A binder for the putative pterin-4-alpha-carbinolamine dehydratase of bacteria has to grip a chemically mixed surface. The site runs along a helix that exposes acidic side chains and small serines, bordered by a proline-containing loop and a second helix bearing valine, isoleucine and lysine. The problem is to cover the nonpolar parts without stripping water from polar groups that get no partner in return.

Target sequence: MPTNIPPRLSQDEIHSALSSLNGWSYEQERNCLIKEFTFKGFYKTMGFVNAVAFIANKELHHPDLEVSYNKCVVRYQTHDAGGITVNDIKCAKAIEALEA

Starting binder, a nanobody (VHH): QVQLVESGGGLVQPGGSLRLSCAASGFTFSESLMNWVRQPPGKGLEWVSDIHSNGYFSTYADSVEGRFTIIRDNDKKMVYLQMTSLKTEDTAVYYCARGVAYKKGGKRYLDLDYEGQGTQVTVSS

Predicted structure:
């Protein structure tokens, strides 16, 4: 089923969503949710990256990633909406479930 | 002028269920983040739940998650709180409110408009 672009969240709704997430923040310049994940080394980092790729493909909604030896910065936004939508929140929560 | 009218409260036994209603007027309901808050006897306000304007995303306080469901009907300008598995700790006056409750430094801050009289929920044997 084709996905309609959900409405862009208001500032209050972004604050509500951030309160339900752990360690995510709002990056104003890119209008996105952002979280940095840290790992012991590159093998663990790339394992996390692959798990994120699985989630993104399942949700048909992909983040921007910055990957280094022991870090992965995950940024979520809905480019077609010009900001954060419920799709970004769902993906952020799915990624947090990897840490449970 | 903003008006929020809560109803559906009552006396119920532990383990029981209730559905609260909130009729809203005087603002653009379909664009508003809506909340339930409660005031237990002799205590301050406690945030319960919110629902985003499009109805597809909701959040809950830890104490009610899994037991309460917030629902909205934008056509009717209504917010509901479906409560199940009620406990004596749920006894409170319940208010619906427009606005946001956010966390800062481990504490939740309420930036909410709650204009109604509330509806009393009493959970007792």
């Amino acid at each position: 089923m084709p996905t309609n672009i959900p409405p862009r969240l208001s500032q209050d709704e972004i604050h509500s969503a951030l309160s339900s997430l752990n360690g995510w923040s709002y990056e104003q310049e890119r209008n996105c949710l952002i979280k940095e994940f840290t790992f012991k080394g590159f093998y663990k980092t790339m394992g996390f990256v692959n798990a994120v790729a699985f989630i993104a493909n399942k949700e048909l909604h992909h983040p921007d990633l910055e990957v280094s030896y022991n870090k992965c910065v995950v940024r979520y936004q809905t480019h077609d909406a010009g900001g954060i939508t419920v799709n970004d929140i769902k993906c952020a929560k799915a990624i947090e479930a990897l840490e449970a | 002028q903003v008006q929020l009218v809560e109803s559906g409260g009552g006396l119920v036994q532990p383990g029981g269920s209730l559905r609260l209603s909130c009729a809203a007027s005087g603002f653009t309901f379909s664009e508003s983040l809506m909340n339930w808050v409660r005031q237990p006897p002799g205590k301050g306000l406690e945030w319960v739940s919110d629902i985003h304007s499009n109805g597809y995303f909701s959040t809950y306080a830890d104490s009610v998650e899994g037991r309460f469901t917030i629902i909205r009907d934008n056509d009717k300008k209504m917010v509901y709180l479906q409560m199940t598995s009620l406990k004596t700790e749920d006894t409170a006056v319940y208010y619906c409110a427009r606005g946001v409750a956010y966390k800062k430094g481990g504490k939740r801050y309420l930036d909410l408009d709650y204009e109604g009289q509330g509806t009393q929920v009493t959970v007792s044997s």

None of these binders has been made or assayed, and all structures and binding effects are computed.

The first design carries D50Y and is predicted to bind far worse than the start. The binder's Asp50 forms a hydrogen bond with target Ser16, whereas the tyrosine version cannot be placed reliably on the target. A large ring probably cannot reproduce that bond in the space suited to a short carboxylate.

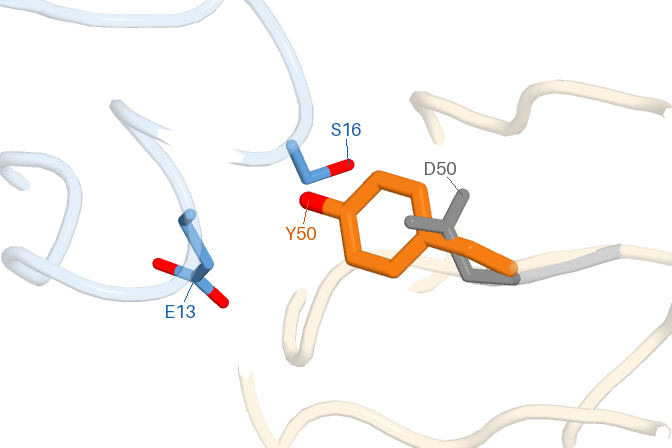
D50Y overlaid on the earlier pose, with the old side chain in gray, the new one in orange, and target Glu13 and Ser16 in blue. Only one of the repeated predictions is pictured each time, with dashes for its possible hydrogen bonds; a bond that most other predictions lack is treated as absent in the text.

H52L is strongly disfavored by the calculation. His52 of the binder rests against target Leu9, Glu13 and Ser16 and hydrogen-bonds to that serine. With leucine, no trustworthy arrangement of the complex emerges. One reading is that a branched side chain fits this surface less well than a flat ring.

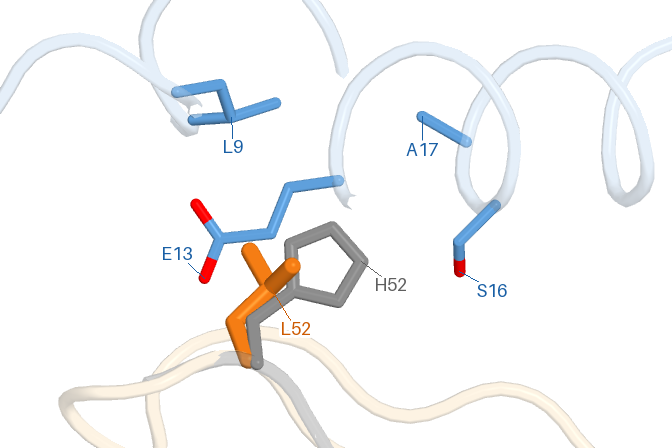
H52L superimposed on the earlier pose, beside target Leu9, Glu13, Ser16 and Ala17.

For A101E, the predicted effect is large and negative. The binder's Ala101 only grazes target Ser19, yet glutamate here leaves the binding mode uncertain. So slight a contact explains little, though a longer, negative side chain may be unwelcome near target Asp12.

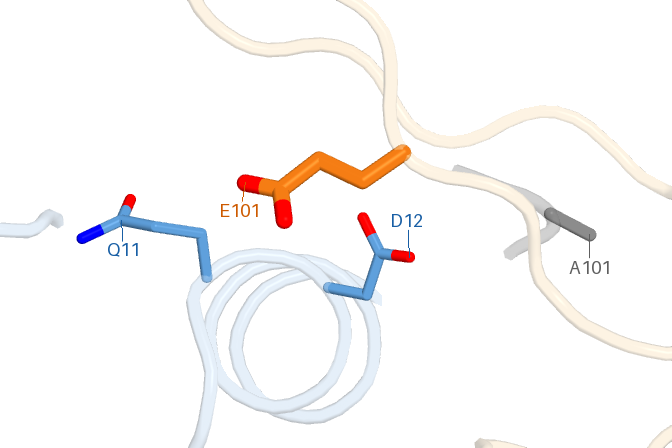
A101E set on the earlier pose, with target Gln11 and Asp12.

The swap R108S is predicted to impair binding severely. Binder Arg108 makes only glancing contact with target Ser19, and the serine design has no well-defined position on the target. The contacts do not account for a loss of this size.

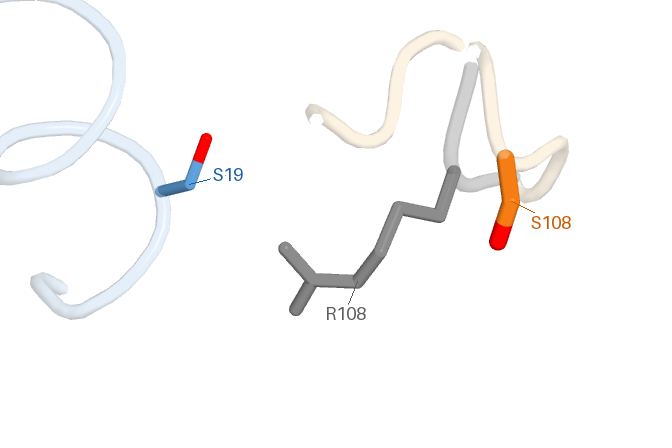
R108S overlaid on the earlier pose, near target Ser19.

With V100Y, the nanobody is predicted to bind much worse. Its Val100 sits against Asp12 and Ser16, one turn apart on the target helix, and the tyrosine design finds no dependable fit. A compact side chain may be needed for the binder to lie close to this helix. The starting design remains the current lead.

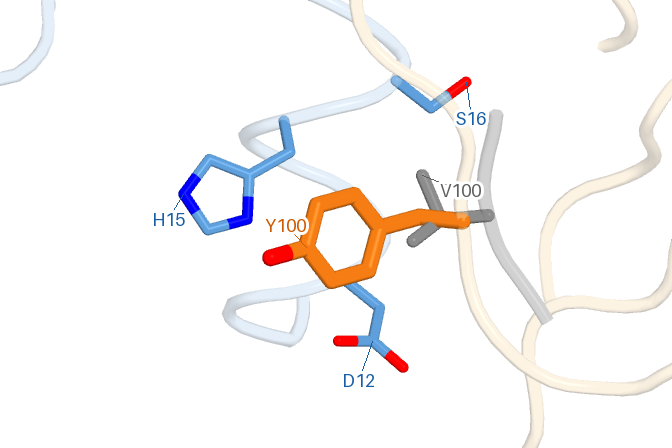
V100Y with target Asp12, His15 and Ser16.

S53K is predicted to improve binding. The binder's Ser53 hydrogen-bonds to target Glu13 through both its backbone and its side chain. Lysine keeps the backbone bond, forms a salt bridge with Glu13, and reaches the target loop, where it lies against Pro7 and hydrogen-bonds to the backbone of Arg8. Nearby, binder Tyr56 gains contact with target Pro7, while binder His52 loses its contact with target Leu9. The benefit plausibly comes from combining positive charge with enough length to engage both helix and loop. This design becomes the current lead.

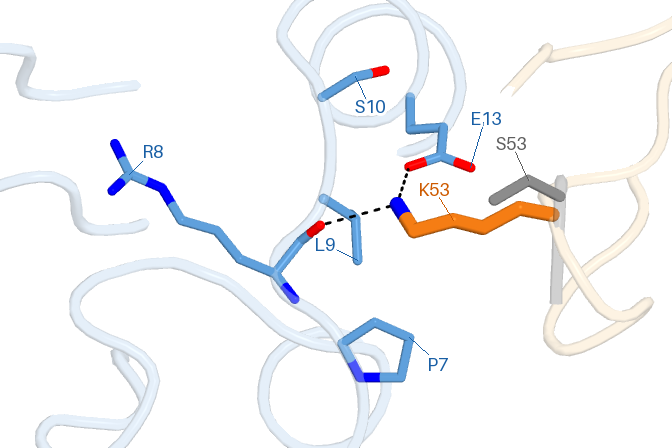
S53K among target Pro7, Arg8, Leu9, Ser10 and Glu13.

Added to that lead, V100N is predicted to be very harmful. The binder's Val100 now touches target His15 as well as Asp12 and Ser16, and asparagine leaves the complex poorly defined. Since asparagine is close to valine in size, bulk alone seems an insufficient explanation at this position. Valine's nonpolar, branched shape probably matters too.

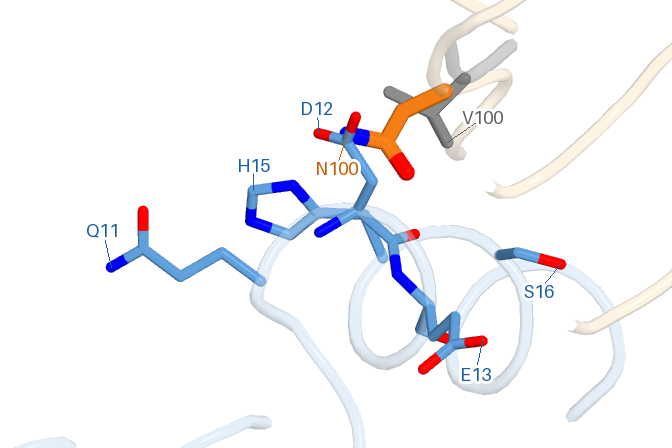
V100N placed on the earlier pose, with target Asp12, His15, Ser16 and their neighbors.

The calculation heavily disfavors K103E. Lys103 of the binder leans on target Ser19 and hydrogen-bonds to it through its own backbone; after the charge reversal, the docking is unreliable. Glutamate could in principle make the same backbone bond, so the cause more likely lies in the side chain, perhaps in its shorter hydrocarbon stretch or its negative charge near an acidic helix.

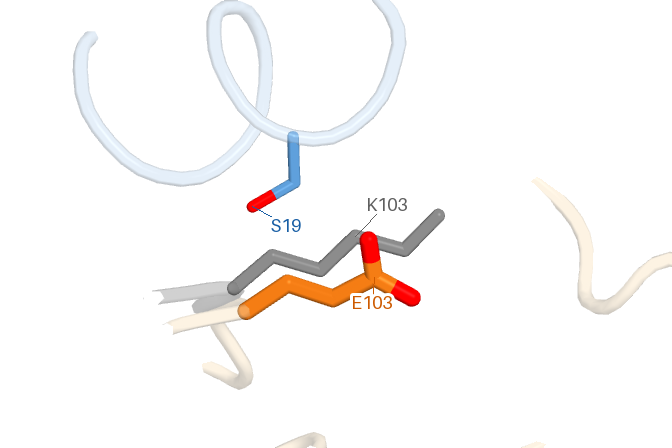
K103E next to target Ser19.

The F57L design is predicted to bind worse than the current lead. Binder Phe57 spans both target helices, touching Ala17 on one and Val86, Ile89 and Lys93 on the other. The leucine design gives no clear interface to compare. Leucine is still hydrophobic, but it presumably lacks the reach and broad face to cover this patch.

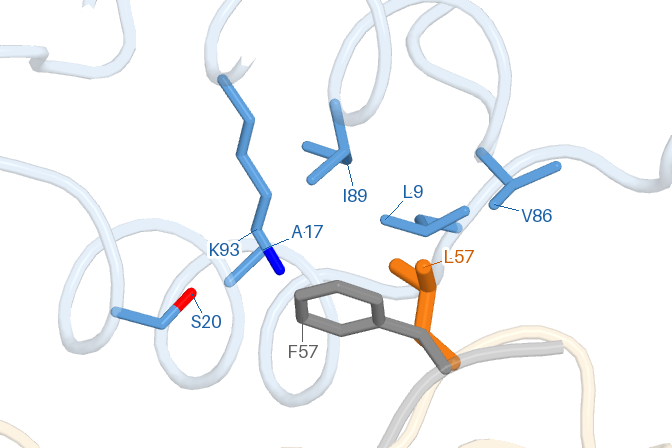
F57L facing target Leu9, Ala17, Ser20, Val86, Ile89 and Lys93.

T59I has a strongly negative predicted effect. The binder's Thr59 lies against target Ser20, and with isoleucine the model cannot settle on a placement. The swap keeps the branching but replaces a hydroxyl with a larger hydrocarbon group, which may be too bulky or too greasy beside a small polar serine.

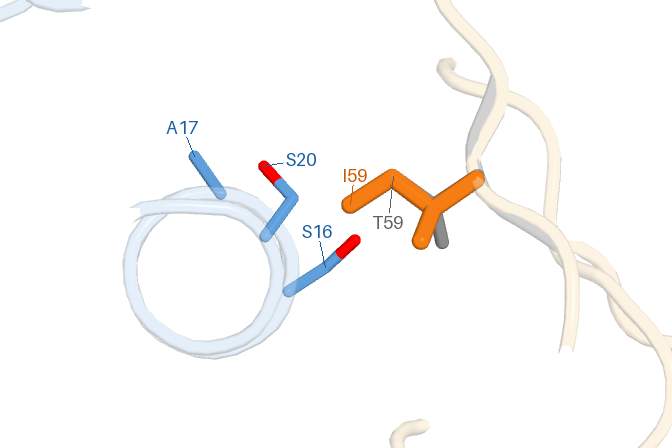
T59I superimposed on the earlier pose, with target Ser16, Ala17 and Ser20.

H52W is predicted to impair binding greatly. In the current lead, His52 contacts target Glu13 and Ser16 and retains its hydrogen bond to the serine. Tryptophan yields no credible binding geometry, although it is aromatic and can donate a hydrogen bond. Its fused rings are probably too large for the space.

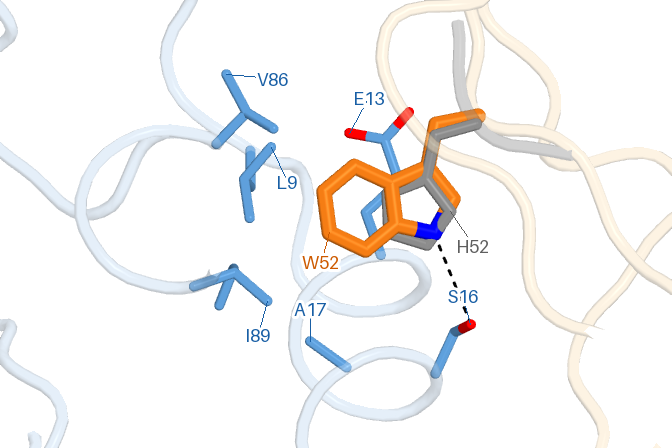
H52W with target Leu9, Glu13, Ser16, Ala17, Val86 and Ile89.

A design with V100D is predicted to bind far worse. The binder valine's contacts with target Asp12, His15 and Ser16 give way to an unresolved interface. Repulsion from Asp12 may contribute, but tyrosine and asparagine also fare badly here, which suggests that the shared problem is losing a compact nonpolar side chain.

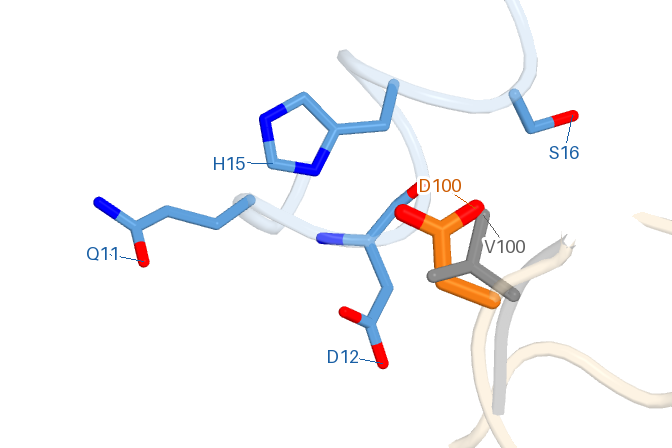
V100D overlaid on the earlier pose, beside target Gln11, Asp12, His15 and Ser16.

K53H is sharply disfavored by the calculation. It removes the binder lysine that links target Pro7, Arg8 and Glu13, and the resulting complex is too uncertain to interpret. Histidine is shorter, stiffer and mostly uncharged at neutral pH, so it is unlikely to maintain the salt bridge while also reaching the loop backbone.

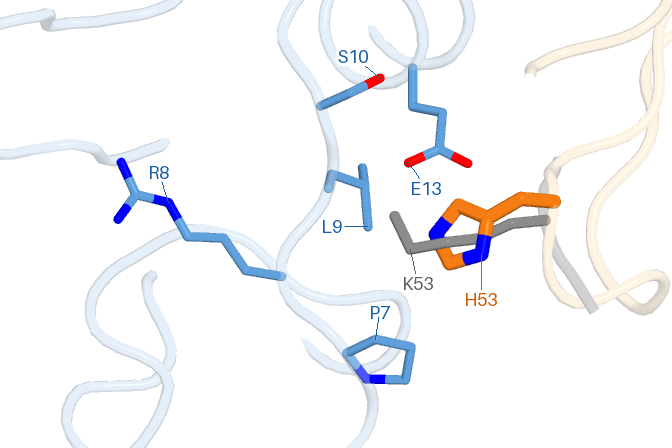
K53H set on the earlier pose, with target Pro7, Arg8, Leu9, Ser10 and Glu13.

G99N is predicted to be highly harmful. The binder's Gly99 just brushes target Asp12, and the asparagine design has no convincing orientation on the target. The contact alone offers little explanation. There may be no room for a side chain, or the binder loop may need a backbone shape that glycine adopts more easily.

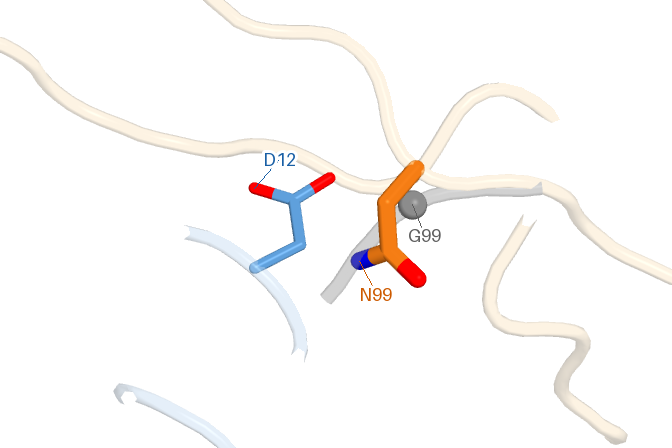
G99N placed on the earlier pose, near target Asp12.

The calculation favors H52F. The binder's histidine touches target Glu13 and Ser16; phenylalanine keeps both contacts and adds Leu9 and Ala17, while giving up the hydrogen bond to Ser16. The added nonpolar contact appears to outweigh that bond. Taken with the leucine and tryptophan results, this suggests a space shaped for a single flat ring, where hydrophobicity alone is not enough. The current lead now carries H52F/S53K.

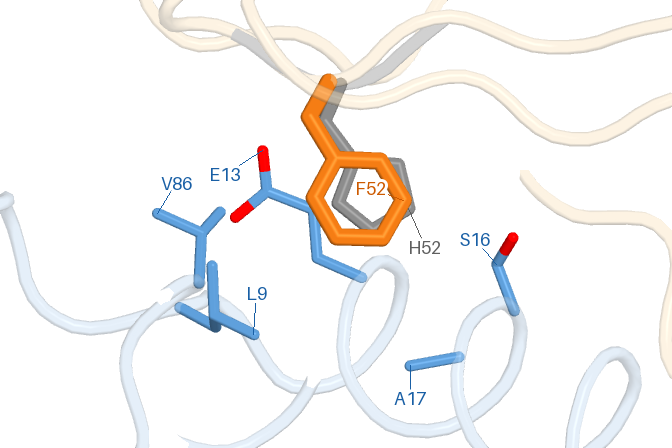
H52F among target Leu9, Glu13, Ser16, Ala17 and Val86.

T28D is predicted to be harmless, leaving binding about the same. Neither threonine nor aspartate at binder position 28 makes a lasting contact with the target, so the new charge probably stays in solvent. The swap is not carried forward.

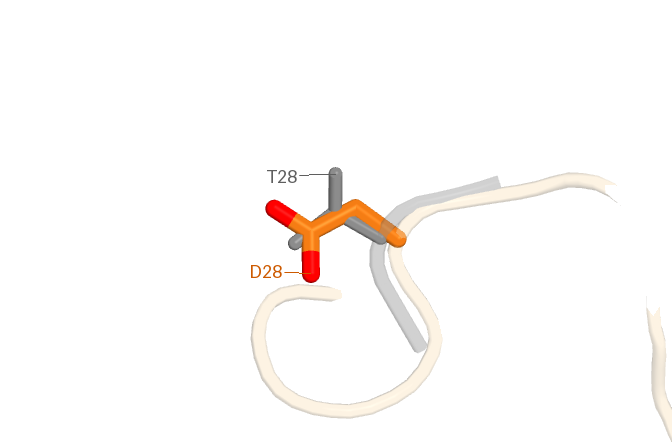
T28D, with no target residue near enough to be drawn.

For Y56D, the predicted effect is positive. In the current lead, Tyr56 no longer has a consistent contact with the target, whereas aspartate sits against target Val86. Binder Phe52 also gains contact with Val86, and binder Asn54 with target Pro7. No salt bridge or hydrogen bond from the aspartate to the target appears, so the gain may come from a smaller residue letting this loop settle closer. The swap joins the current lead.

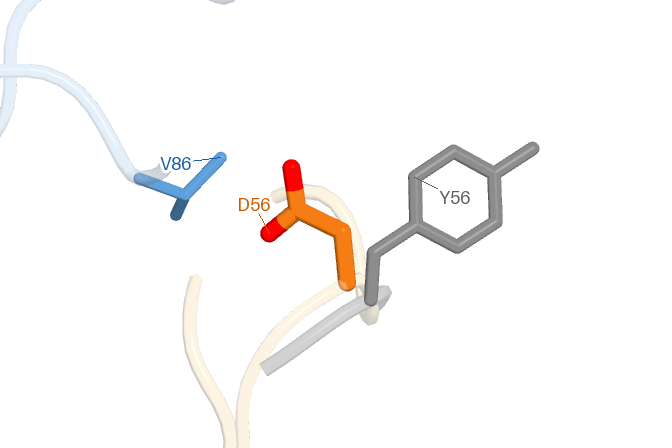
Y56D beside target Val86.

F57Y leaves predicted binding essentially unchanged. At this stage the binder's Phe57 rests on target Ile89 and Lys93, while tyrosine contacts Val86 and Ile89. Either ring seems able to cover the patch, and the added hydroxyl finds no hydrogen-bond partner on the target. The current lead keeps phenylalanine.

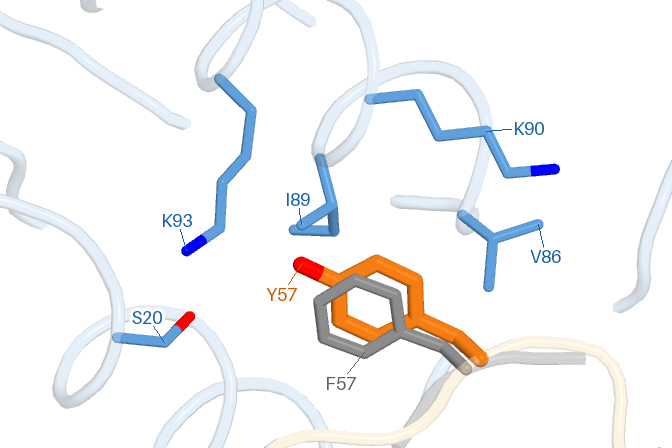
F57Y with target Ser20, Val86, Ile89, Lys90 and Lys93.

The best design overall is H52F/S53K/Y56D. It is predicted to bind far better than the start, and its interface is modelled with confidence.

Final sequence: QVQLVESGGGLVQPGGSLRLSCAASGFTFSESLMNWVRQPPGKGLEWVSDIFKNGDFSTYADSVEGRFTIIRDNDKKMVYLQMTSLKTEDTAVYYCARGVAYKKGGKRYLDLDYEGQGTQVTVSS

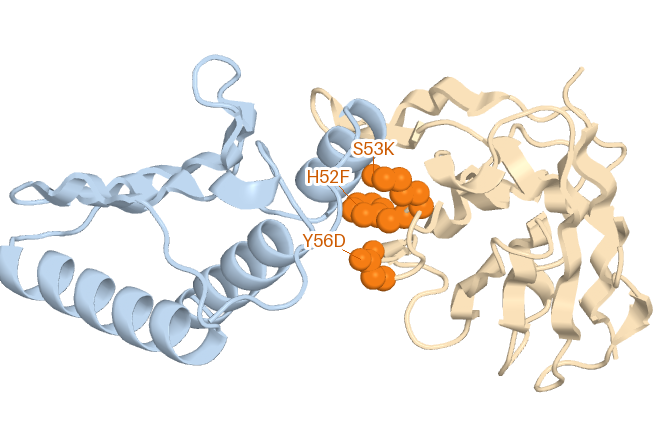
The whole final complex, with the target in pale blue, the binder in pale orange, and the H52F/S53K/Y56D side chains as orange spheres.

Against this target, the predictions favor a binder whose positions 52 to 57 connect the loop and both helices. Position 52 does best with a single nonpolar aromatic ring over target Leu9, Glu13, Ser16, Ala17 and Val86. Position 53 favors a long, positive lysine that pairs with target Glu13 and reaches Pro7 and the Arg8 backbone. At 56, a short aspartate is preferred to tyrosine, and at 57 either phenylalanine or tyrosine serves to cover the patch around target Ile89.

Along the target's polar helix, the predictions favor keeping the binder's original residues: Asp50 to hydrogen-bond with Ser16, Thr59 beside Ser20, a compact nonpolar Val100 over Asp12 and Ser16, and Lys103 at Ser19. Binder Leu33 also covers target Asp12 and Glu13, though no swap tests it. The changes to avoid in the binder, by these predictions, are oversized rings at 50, 52 or 100, leucine in place of the rings at 52 or 57, histidine at 53, isoleucine at 59, polar replacements for Val100, and acidic residues at 100, 101 or 103. Its Gly99, Ala101 and Arg108 are also best kept, since the swap tried at each is predicted to be very costly despite their minimal contact with the target.